The surface in question, on putative xanthine dehydrogenase subunit A, centres on a helix that mixes small, hydrophobic and acidic residues, flanked by short strands and glycine-containing loops. The binder was a nanobody (VHH). All structures and binding effects described here were predicted by computation, and none was measured.

Target: MRDILPEIEQWLAEGEEIALATVVRTAGSSPRPVGAKMAVTRSGRMAGSVSGGCVEGAVFEVALQVLESGRPQLVQYGISDEMAWDVGLSCGGVIDVFVEPLVRRG

Starting nanobody: EVQLVESGGGLVQPGGSLTLSCAASGFTFSASWMAWYRQAPGKKRELVAGITKKGHTLYMDSVKGRFTISRDNAKNSVYLQMNSLRAEDTAVYYCAANPSPPTGKYYWGQGTLVTVSS

Predicted complex (target, then binder):
């Protein structure tokens, strides 16, 4: 969180709609630990990472749905060793990602 | 069967511009997430820009305002317009596709080299 907080604060001051994605569970090999975060805006700005490149695009699409509906989502991505070879990235295992709208207070 | 063919890389001066193109085949392009990634020497591959099937765009913050991703569904093509290039933008740029998000499966092109040097 601390590594992306400056971007989040700037975006909130600019009036951006922000979704926050958090890795909440891992099983097997994962490039980012539980607690890793990615923030995106509806306008298409990004900070942080949940998988080092493996599923960030899919998470962004969920984030847009979350911003439109206002309802958080828990999504699971299964990345086998074979799938990691297919995408050319060092990713394997399973991650659960919780995606929620970030609400600015007052 | 899925093919992504990048073009448009090259040597360019700092402050210059370059347009990358990616021709796609073997899947329903209009339903896909399309993206550009880059990998500089000794660095991990990173997402530069992405575009949803509805045309929503996502950019890494350091390129927002300088780079523009666009898609042409009639030509099964995605583009990256790169303006105000900096030495730090030097990398191999890869086209990537997820034909049916959010399955988590990506397909990759072979890459096109962009070198920003005076």
């Amino acid at each position: 969180m601390r590594d992306i907080l400056p971007e989040i604060e700037q975006w909130l001051a600019e009036g951006e709609e922000i979704a926050l994605a958090t890795v909440v569970r891992t099983a097997g090999s994962s490039p980012r630990p539980v607690g890793a975060k990615m923030a995106v805006t509806r306008s298409g700005r990004m900070a942080g990472s949940v998988s080092g490149g493996c599923v960030e695009g899919a998470v962004f699409e969920v984030a847009l749905q979350v911003l439109e509906s206002g309802r958080p989502q828990l999504v699971q991505y299964g990345i086998s060793d074979e799938m990691a070879w297919d995408v050319g990235l060092s990713c394997g295992g399973v991650i659960d990602v919780f995606v929620e709208p970030l609400v600015r207070r007052g | 069967e899925v093919q992504l063919v990048e073009s448009g890389g090259g040597l360019v001066q700092p402050g210059g511009s370059l347009t990358l193109s990616c021709a796609a085949s073997g899947f329903t392009f209009s339903a896909s997430w399309m993206a550009w990634y880059r990998q500089a020497p000794g660095k991990k591959r990173e997402l530069v820009a992405g575009i949803t099937k509805k045309g929503h765009t996502l950019y890494m913050d350091s390129v927002k305002g300088r780079f523009t991703i666009s898609r042409d569904n009639a030509k099964n093509s995605v583009y990256l317009q790169m303006n105000s290039l900096r030495a730090e933008d030097t990398a191999v740029y890869y086209c990537a596709a997820n034909p049916s998000p959010p399955t988590g499966k990506y397909y990759w092109g072979q890459g096109t080299l962009v070198t920003v040097s005076s």

Numbering runs sequentially along each chain rather than by an antibody scheme. The starting design, which could not be placed reliably on the target, served as the first baseline, meaning the best design so far, from which each variant was made.

## Variant 1: Thr52Asp

Thr52Asp, in CDR2, was predicted to impair binding. It put a negative charge in place of a small neutral side chain, but neither design had a dependable pose, so contacts could not explain the result. Thr52 stayed.

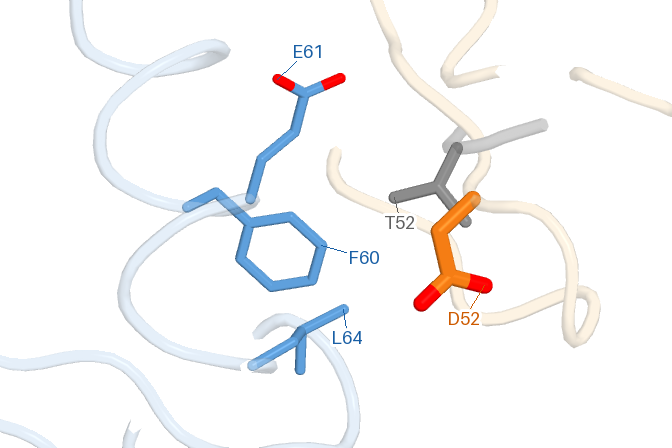
Thr52Asp, with the old side chain in gray, the new one in orange, and target Phe60, Glu61 and Leu64 in blue. Throughout, dashed lines are the polar contacts of just the one model drawn; a bond that most other predictions lack is treated as absent in the text.

## Variant 2: His56Lys and Leu58Asn

The CDR2 pair His56Lys and Leu58Asn scored below the baseline. One added a flexible cation and the other exchanged a hydrophobic side chain for an amide. With the placement still uncertain, neither could be singled out, and both were dropped.

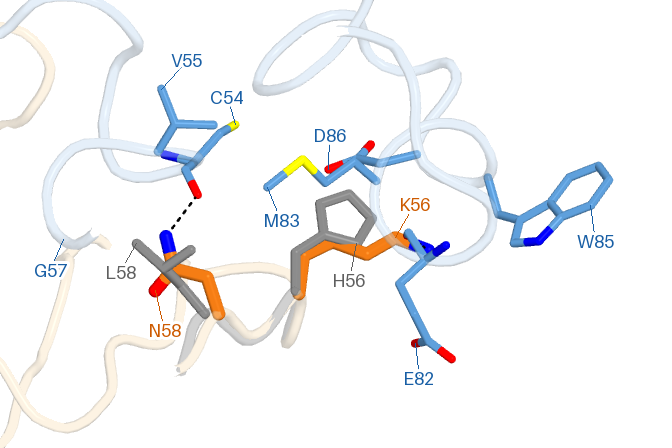
His56Lys and Leu58Asn, with the old binder laid onto the new pose and target residues including Cys54, Met83 and Trp85.

## Variant 3: Leu58Lys

With Leu58Lys alone, predicted binding was reduced. This hinted that the position preferred leucine to a charged side chain, although there was no trustworthy pose to show why. Leucine was retained.

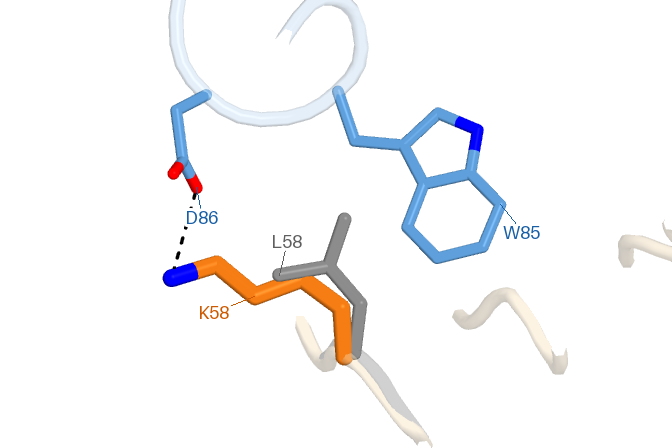
Leu58Lys with target Trp85 and Asp86, the old binder laid onto the new pose.

## Variant 4: Trp33Asn

Trp33Asn, in CDR1, was inferior by the score. A broad aromatic surface gave way to a small polar group, but no specific lost contact could be identified because neither design docked convincingly. The starting sequence remained the baseline.

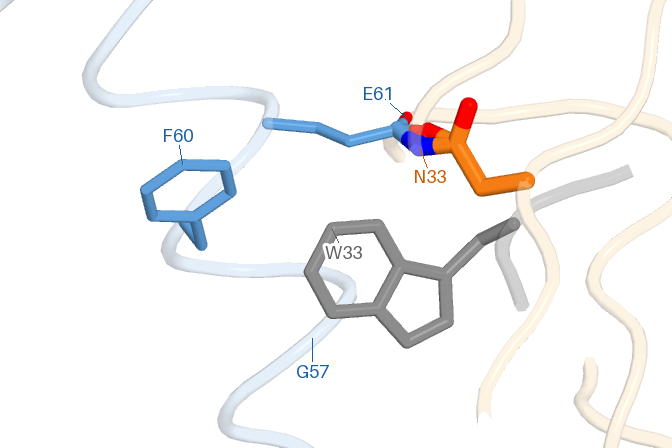
Trp33Asn with target Gly57, Phe60 and Glu61.

## Variant 5: Thr52Leu, Pro102Tyr and Thr103Ser

Thr52Leu in CDR2, together with Pro102Tyr and Thr103Ser in CDR3, was predicted to improve binding. The nanobody now took up a defined position. Its Leu52 lay against Gly57, Phe60 and Glu61 of the target helix, its Tyr102 rested on target Tyr77, and its Ser103 only grazed target Gly78 and Ile79.

Leucine plausibly suited the nonpolar patch where a glycine leaves room beside a phenylalanine, though this variant alone could not apportion the credit. All three substitutions were carried forward.

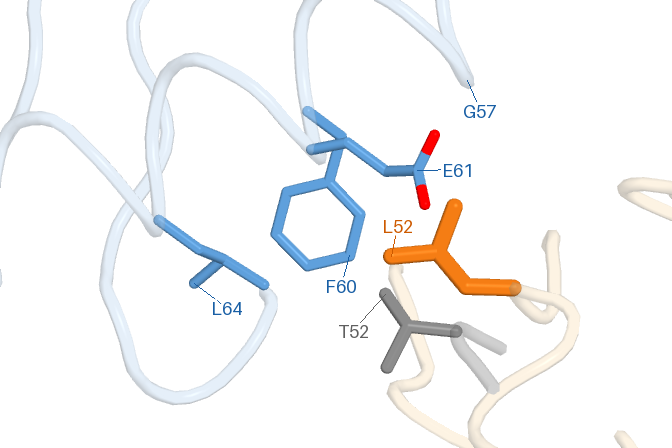
Thr52Leu with target Gly57, Phe60, Glu61 and Leu64.

## Variant 6: Trp33Tyr

Trp33Tyr scored far below the baseline. The binder's tryptophan had covered target Gly57, and with tyrosine the pose was no longer reliable. Glycine leaves the helix backbone exposed to a flat ring, and the large indole probably covered that spot better than a phenol could, which would also fit the earlier asparagine result. Trp33 was kept.

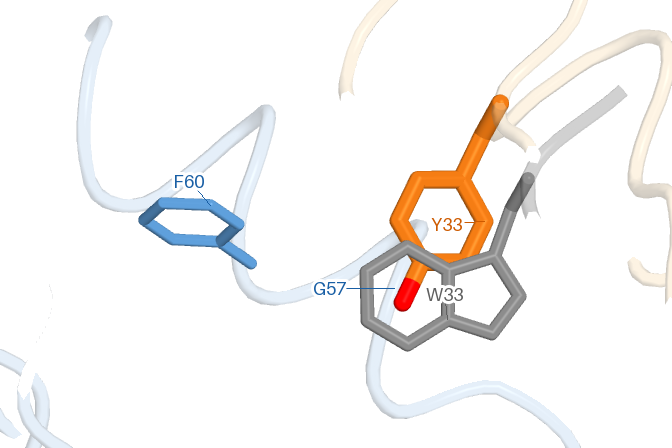
Trp33Tyr with target Gly57 and Phe60.

## Variant 7: His56Arg and Tyr106Val

Predicted binding was improved by His56Arg in CDR2 combined with Tyr106Val in CDR3. The histidine had leaned on target Phe60 and Leu64, whereas arginine kept the Leu64 contact and hydrogen-bonded to the backbone of target Arg42. The tyrosine had touched target Gly53, Cys54 and Leu89, while valine met only Cys54.

Arginine's reach to the loop may have helped, as may a more compact fit at Cys54, but the effects were not separated. Both substitutions entered the baseline.

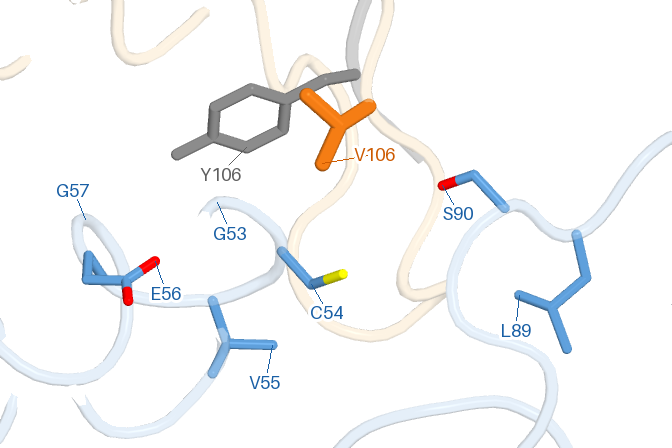
Tyr106Val with target residues including Gly53, Cys54 and Leu89.

## Variant 8: Leu52Asn, Arg56Asp and Val106Thr

Leu52Asn, Arg56Asp and Val106Thr together left predicted binding essentially unchanged. Binder Asn52 gave up packing against target Gly57 and Phe60 but stayed on Glu61 and hydrogen-bonded to it. Binder Asp56 lost the bond to target Arg42 and lay against Phe60 and Leu64, while Thr106 traded packing on target Cys54 for a bond to the Gly53 backbone.

Elsewhere, binder Tyr102 gained contact with target Ala58, and binder Asn98 lost its bond to the target Cys54 backbone. Gains and losses apparently balanced, and the baseline stood.

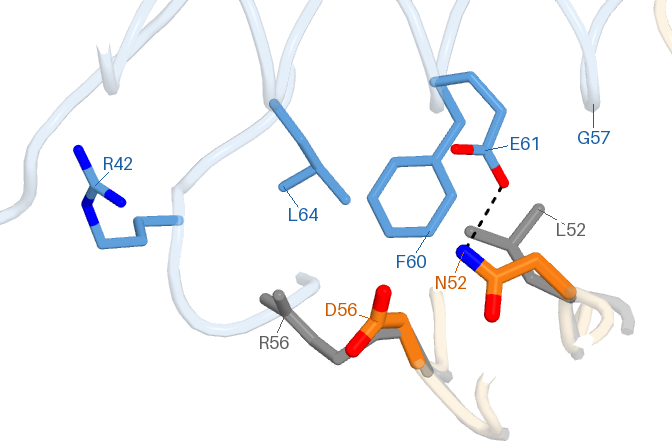
Leu52Asn and Arg56Asp with target Arg42, Gly57, Phe60, Glu61 and Leu64.

## Variant 9: Ser103Thr

The reversion Ser103Thr scored about level with the baseline. Either side chain merely brushed target Gly78 and Ile79, so the extra methyl group had little to act on. Serine remained, although it had probably contributed little to variant 5.

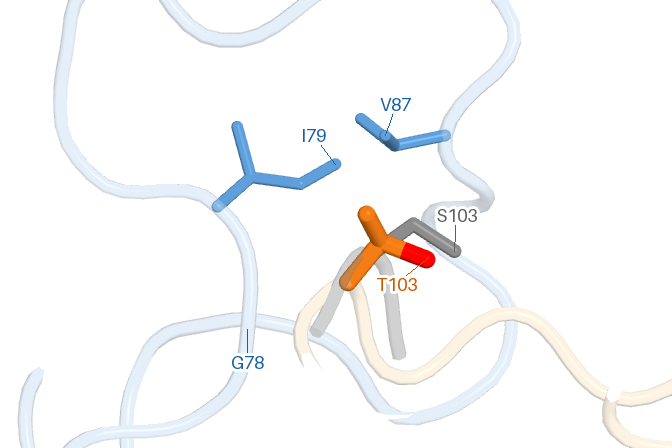
Ser103Thr with target Gly78, Ile79 and Val87.

## Variant 10: Leu52His, Thr57Val and Asn98Val

Leu52His and Thr57Val in CDR2, with Asn98Val in CDR3, were predicted to impair binding severely. The defined pose disappeared. In the baseline, the leucine had packed against the target helix, the threonine had skimmed target Gly44 and Phe60, and the asparagine had hydrogen-bonded to the target Cys54 backbone.

Valine's side chain cannot make that bond, and a rigid histidine ring may have fitted the helix poorly. Variant 8 had lost the same bond without net cost, so that loss alone was an uncertain explanation. None of the three was adopted.

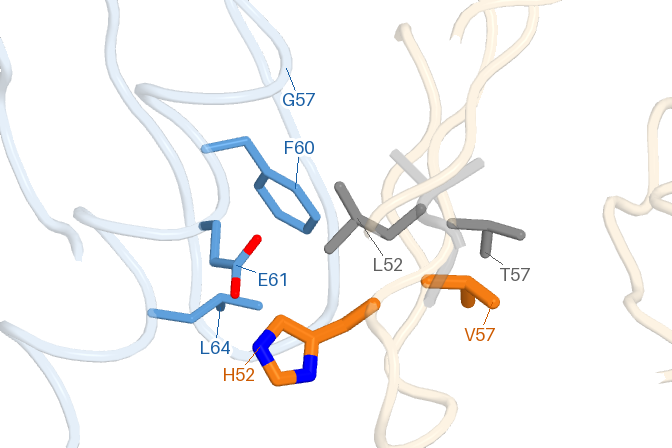
Leu52His and Thr57Val with target Gly57, Phe60, Glu61 and Leu64.

## Variant 11: Arg56Asn and Val106Glu

Arg56Asn with Val106Glu was greatly inferior by the score and was discarded. No dependable placement survived. Asparagine was probably too short to reproduce arginine's bond to target Arg42, while glutamate brought a charge to where valine had met target Cys54. Since variant 8 had tolerated a short residue at binder position 56, the glutamate was the likelier culprit, though it was not tested alone.

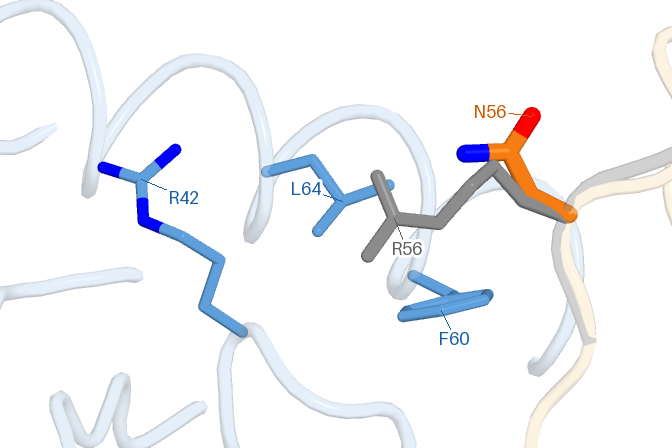
Arg56Asn laid onto the earlier design's pose, with target Arg42, Phe60 and Leu64.

## Variant 12: Leu52Ala

Predicted binding was sharply reduced by Leu52Ala. Leucine had spanned target Gly57, Phe60 and Glu61, and trimming it to a methyl group left the nanobody without a settled pose. The position seemed to need enough reach to engage the helix, which asparagine had also offered in variant 8. Leu52 stayed.

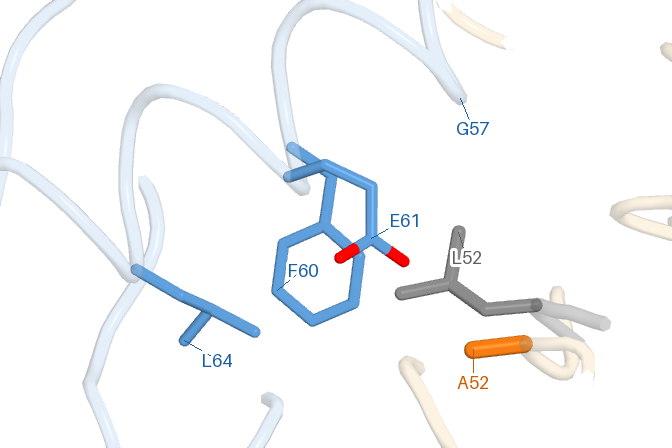
Leu52Ala with target Gly57, Phe60, Glu61 and Leu64.

## Variant 13: Leu58Met

Leu58Met scored below the baseline. The leucine had nestled among target Val40, Gly44, Arg45, Met46 and Phe60. Methionine lost Val40 and Arg45, and the backbone hydrogen bond between binder Asp61 and target Met46 also disappeared. Hydrophobicity alone seemed insufficient here, and leucine, whose branched shape probably seated this segment better against the target strand, was retained.

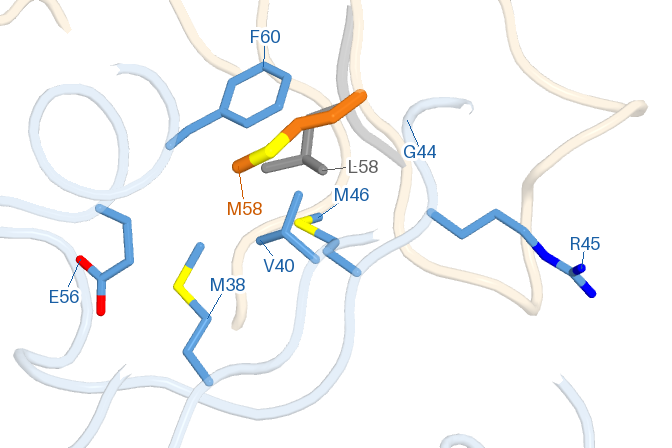
Leu58Met with target residues including Val40, Gly44, Arg45, Met46 and Phe60.

## Variant 14: Tyr102Asn

After Tyr102Asn, predicted binding was about the same. The ring had rested on target Tyr77, whereas asparagine made only glancing contact with Tyr77 and Gly78. That aromatic packing therefore seemed to be worth little in this baseline, which kept its tyrosine.

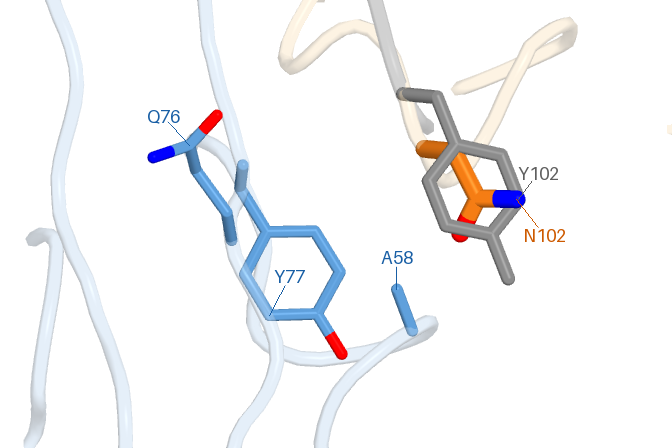
Tyr102Asn with target Ala58, Gln76 and Tyr77.

## Variant 15: Pro101Leu

Pro101Leu, in CDR3, was superior by the score. Proline had contacted only target Ala58, while leucine extended across Gly57, Ala58 and Glu61. Binder Arg56 also gained contact with target Phe60, and binder Tyr102 now packed against target Ala58 and hydrogen-bonded to Glu61.

A larger nonpolar side chain probably filled the space above the small helix residues, and removing proline's backbone constraint may have let the loop settle. This became the baseline.

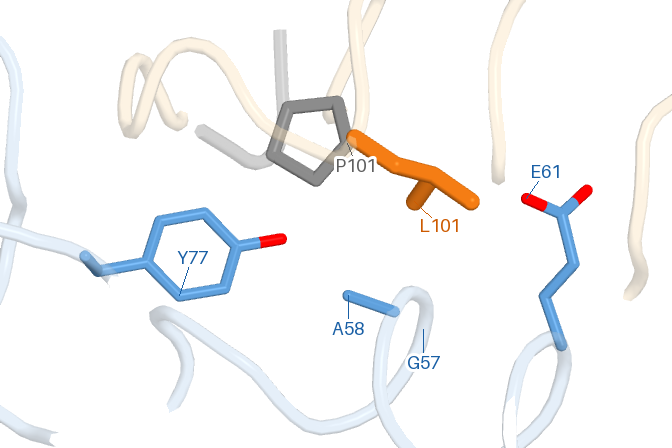
Pro101Leu with target Gly57, Ala58, Glu61 and Tyr77.

## Variant 16: Ser100Lys

Ser100Lys, in CDR3, was predicted to improve binding. Neither serine nor lysine touched the target consistently, so direct contacts did not explain the gain. Nearby, binder Tyr102 picked up target Val75, and the backbone of binder Gly104 hydrogen-bonded to target Tyr77. A shift in loop conformation or a longer-range attraction to the acidic helix was possible. The lysine was carried forward.

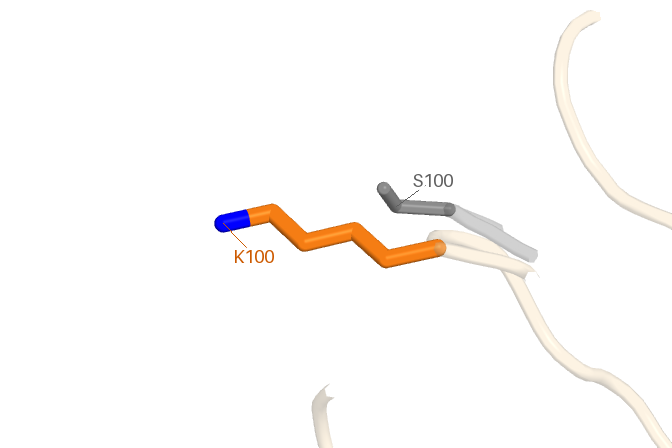
Ser100Lys, with no target residue close enough to be drawn.

## Variant 17: Arg56Tyr and Leu58Asp

Arg56Tyr and Leu58Asp together scored far below the baseline, and the pose became unreliable. The arginine had bonded to the target Arg42 backbone and lain along Phe60 and Leu64, while the leucine had contacted target Gly44, Arg45, Met46 and Phe60. Burying a carboxylate in leucine's largely nonpolar site would be costly, consistent with the other losses at that position, but tyrosine may have shared the blame. Neither was kept.

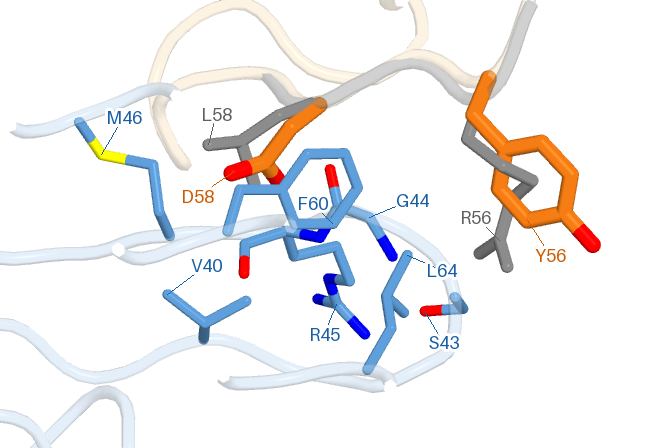
Arg56Tyr and Leu58Asp laid onto the earlier design's pose, with target residues including Gly44, Met46, Phe60 and Leu64.

## The final design and what the target wants

The best design was variant 16, which scored far above the start and had a confidently predicted interface. It carried Thr52Leu, His56Arg, Ser100Lys, Pro101Leu, Pro102Tyr, Thr103Ser and Tyr106Val.

Final nanobody: EVQLVESGGGLVQPGGSLTLSCAASGFTFSASWMAWYRQAPGKKRELVAGILKKGRTLYMDSVKGRFTISRDNAKNSVYLQMNSLRAEDTAVYYCAANPKLYSGKVYWGQGTLVTVSS

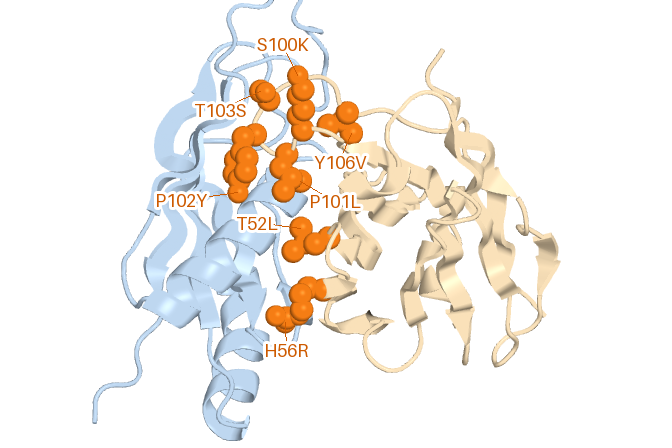
The final complex, with the target in pale blue, the binder in pale orange and the side chains that differ from the start as orange spheres.

The predictions favored covering the target helix around Gly57, Ala58, Phe60 and Glu61 with substantial side chains: tryptophan at binder position 33 and leucines at 52 and 101. Asparagine at 52 was tolerated in one combination. Binder position 58 was best served by leucine, set against target Met46 and Phe60, while the backbones of binder Tyr59 and Asp61 paired with the adjoining target strand. Framework contacts, including binder Tyr37 with target Glu56 and a salt bridge from binder Asp61 to target Arg45, were modelled but those residues were never varied.

Around this core, the predictions favored binder Arg56 and Val106 as a pair, and lysine at 100 despite its lack of steady contact. Positions 102 and 103 were permissive when tested. The changes to avoid, by the same predictions, were shrinking Trp33, cutting Leu52 back to alanine, replacing Leu58 with a polar residue or even methionine and, less certainly, placing an acidic side chain against target Cys54.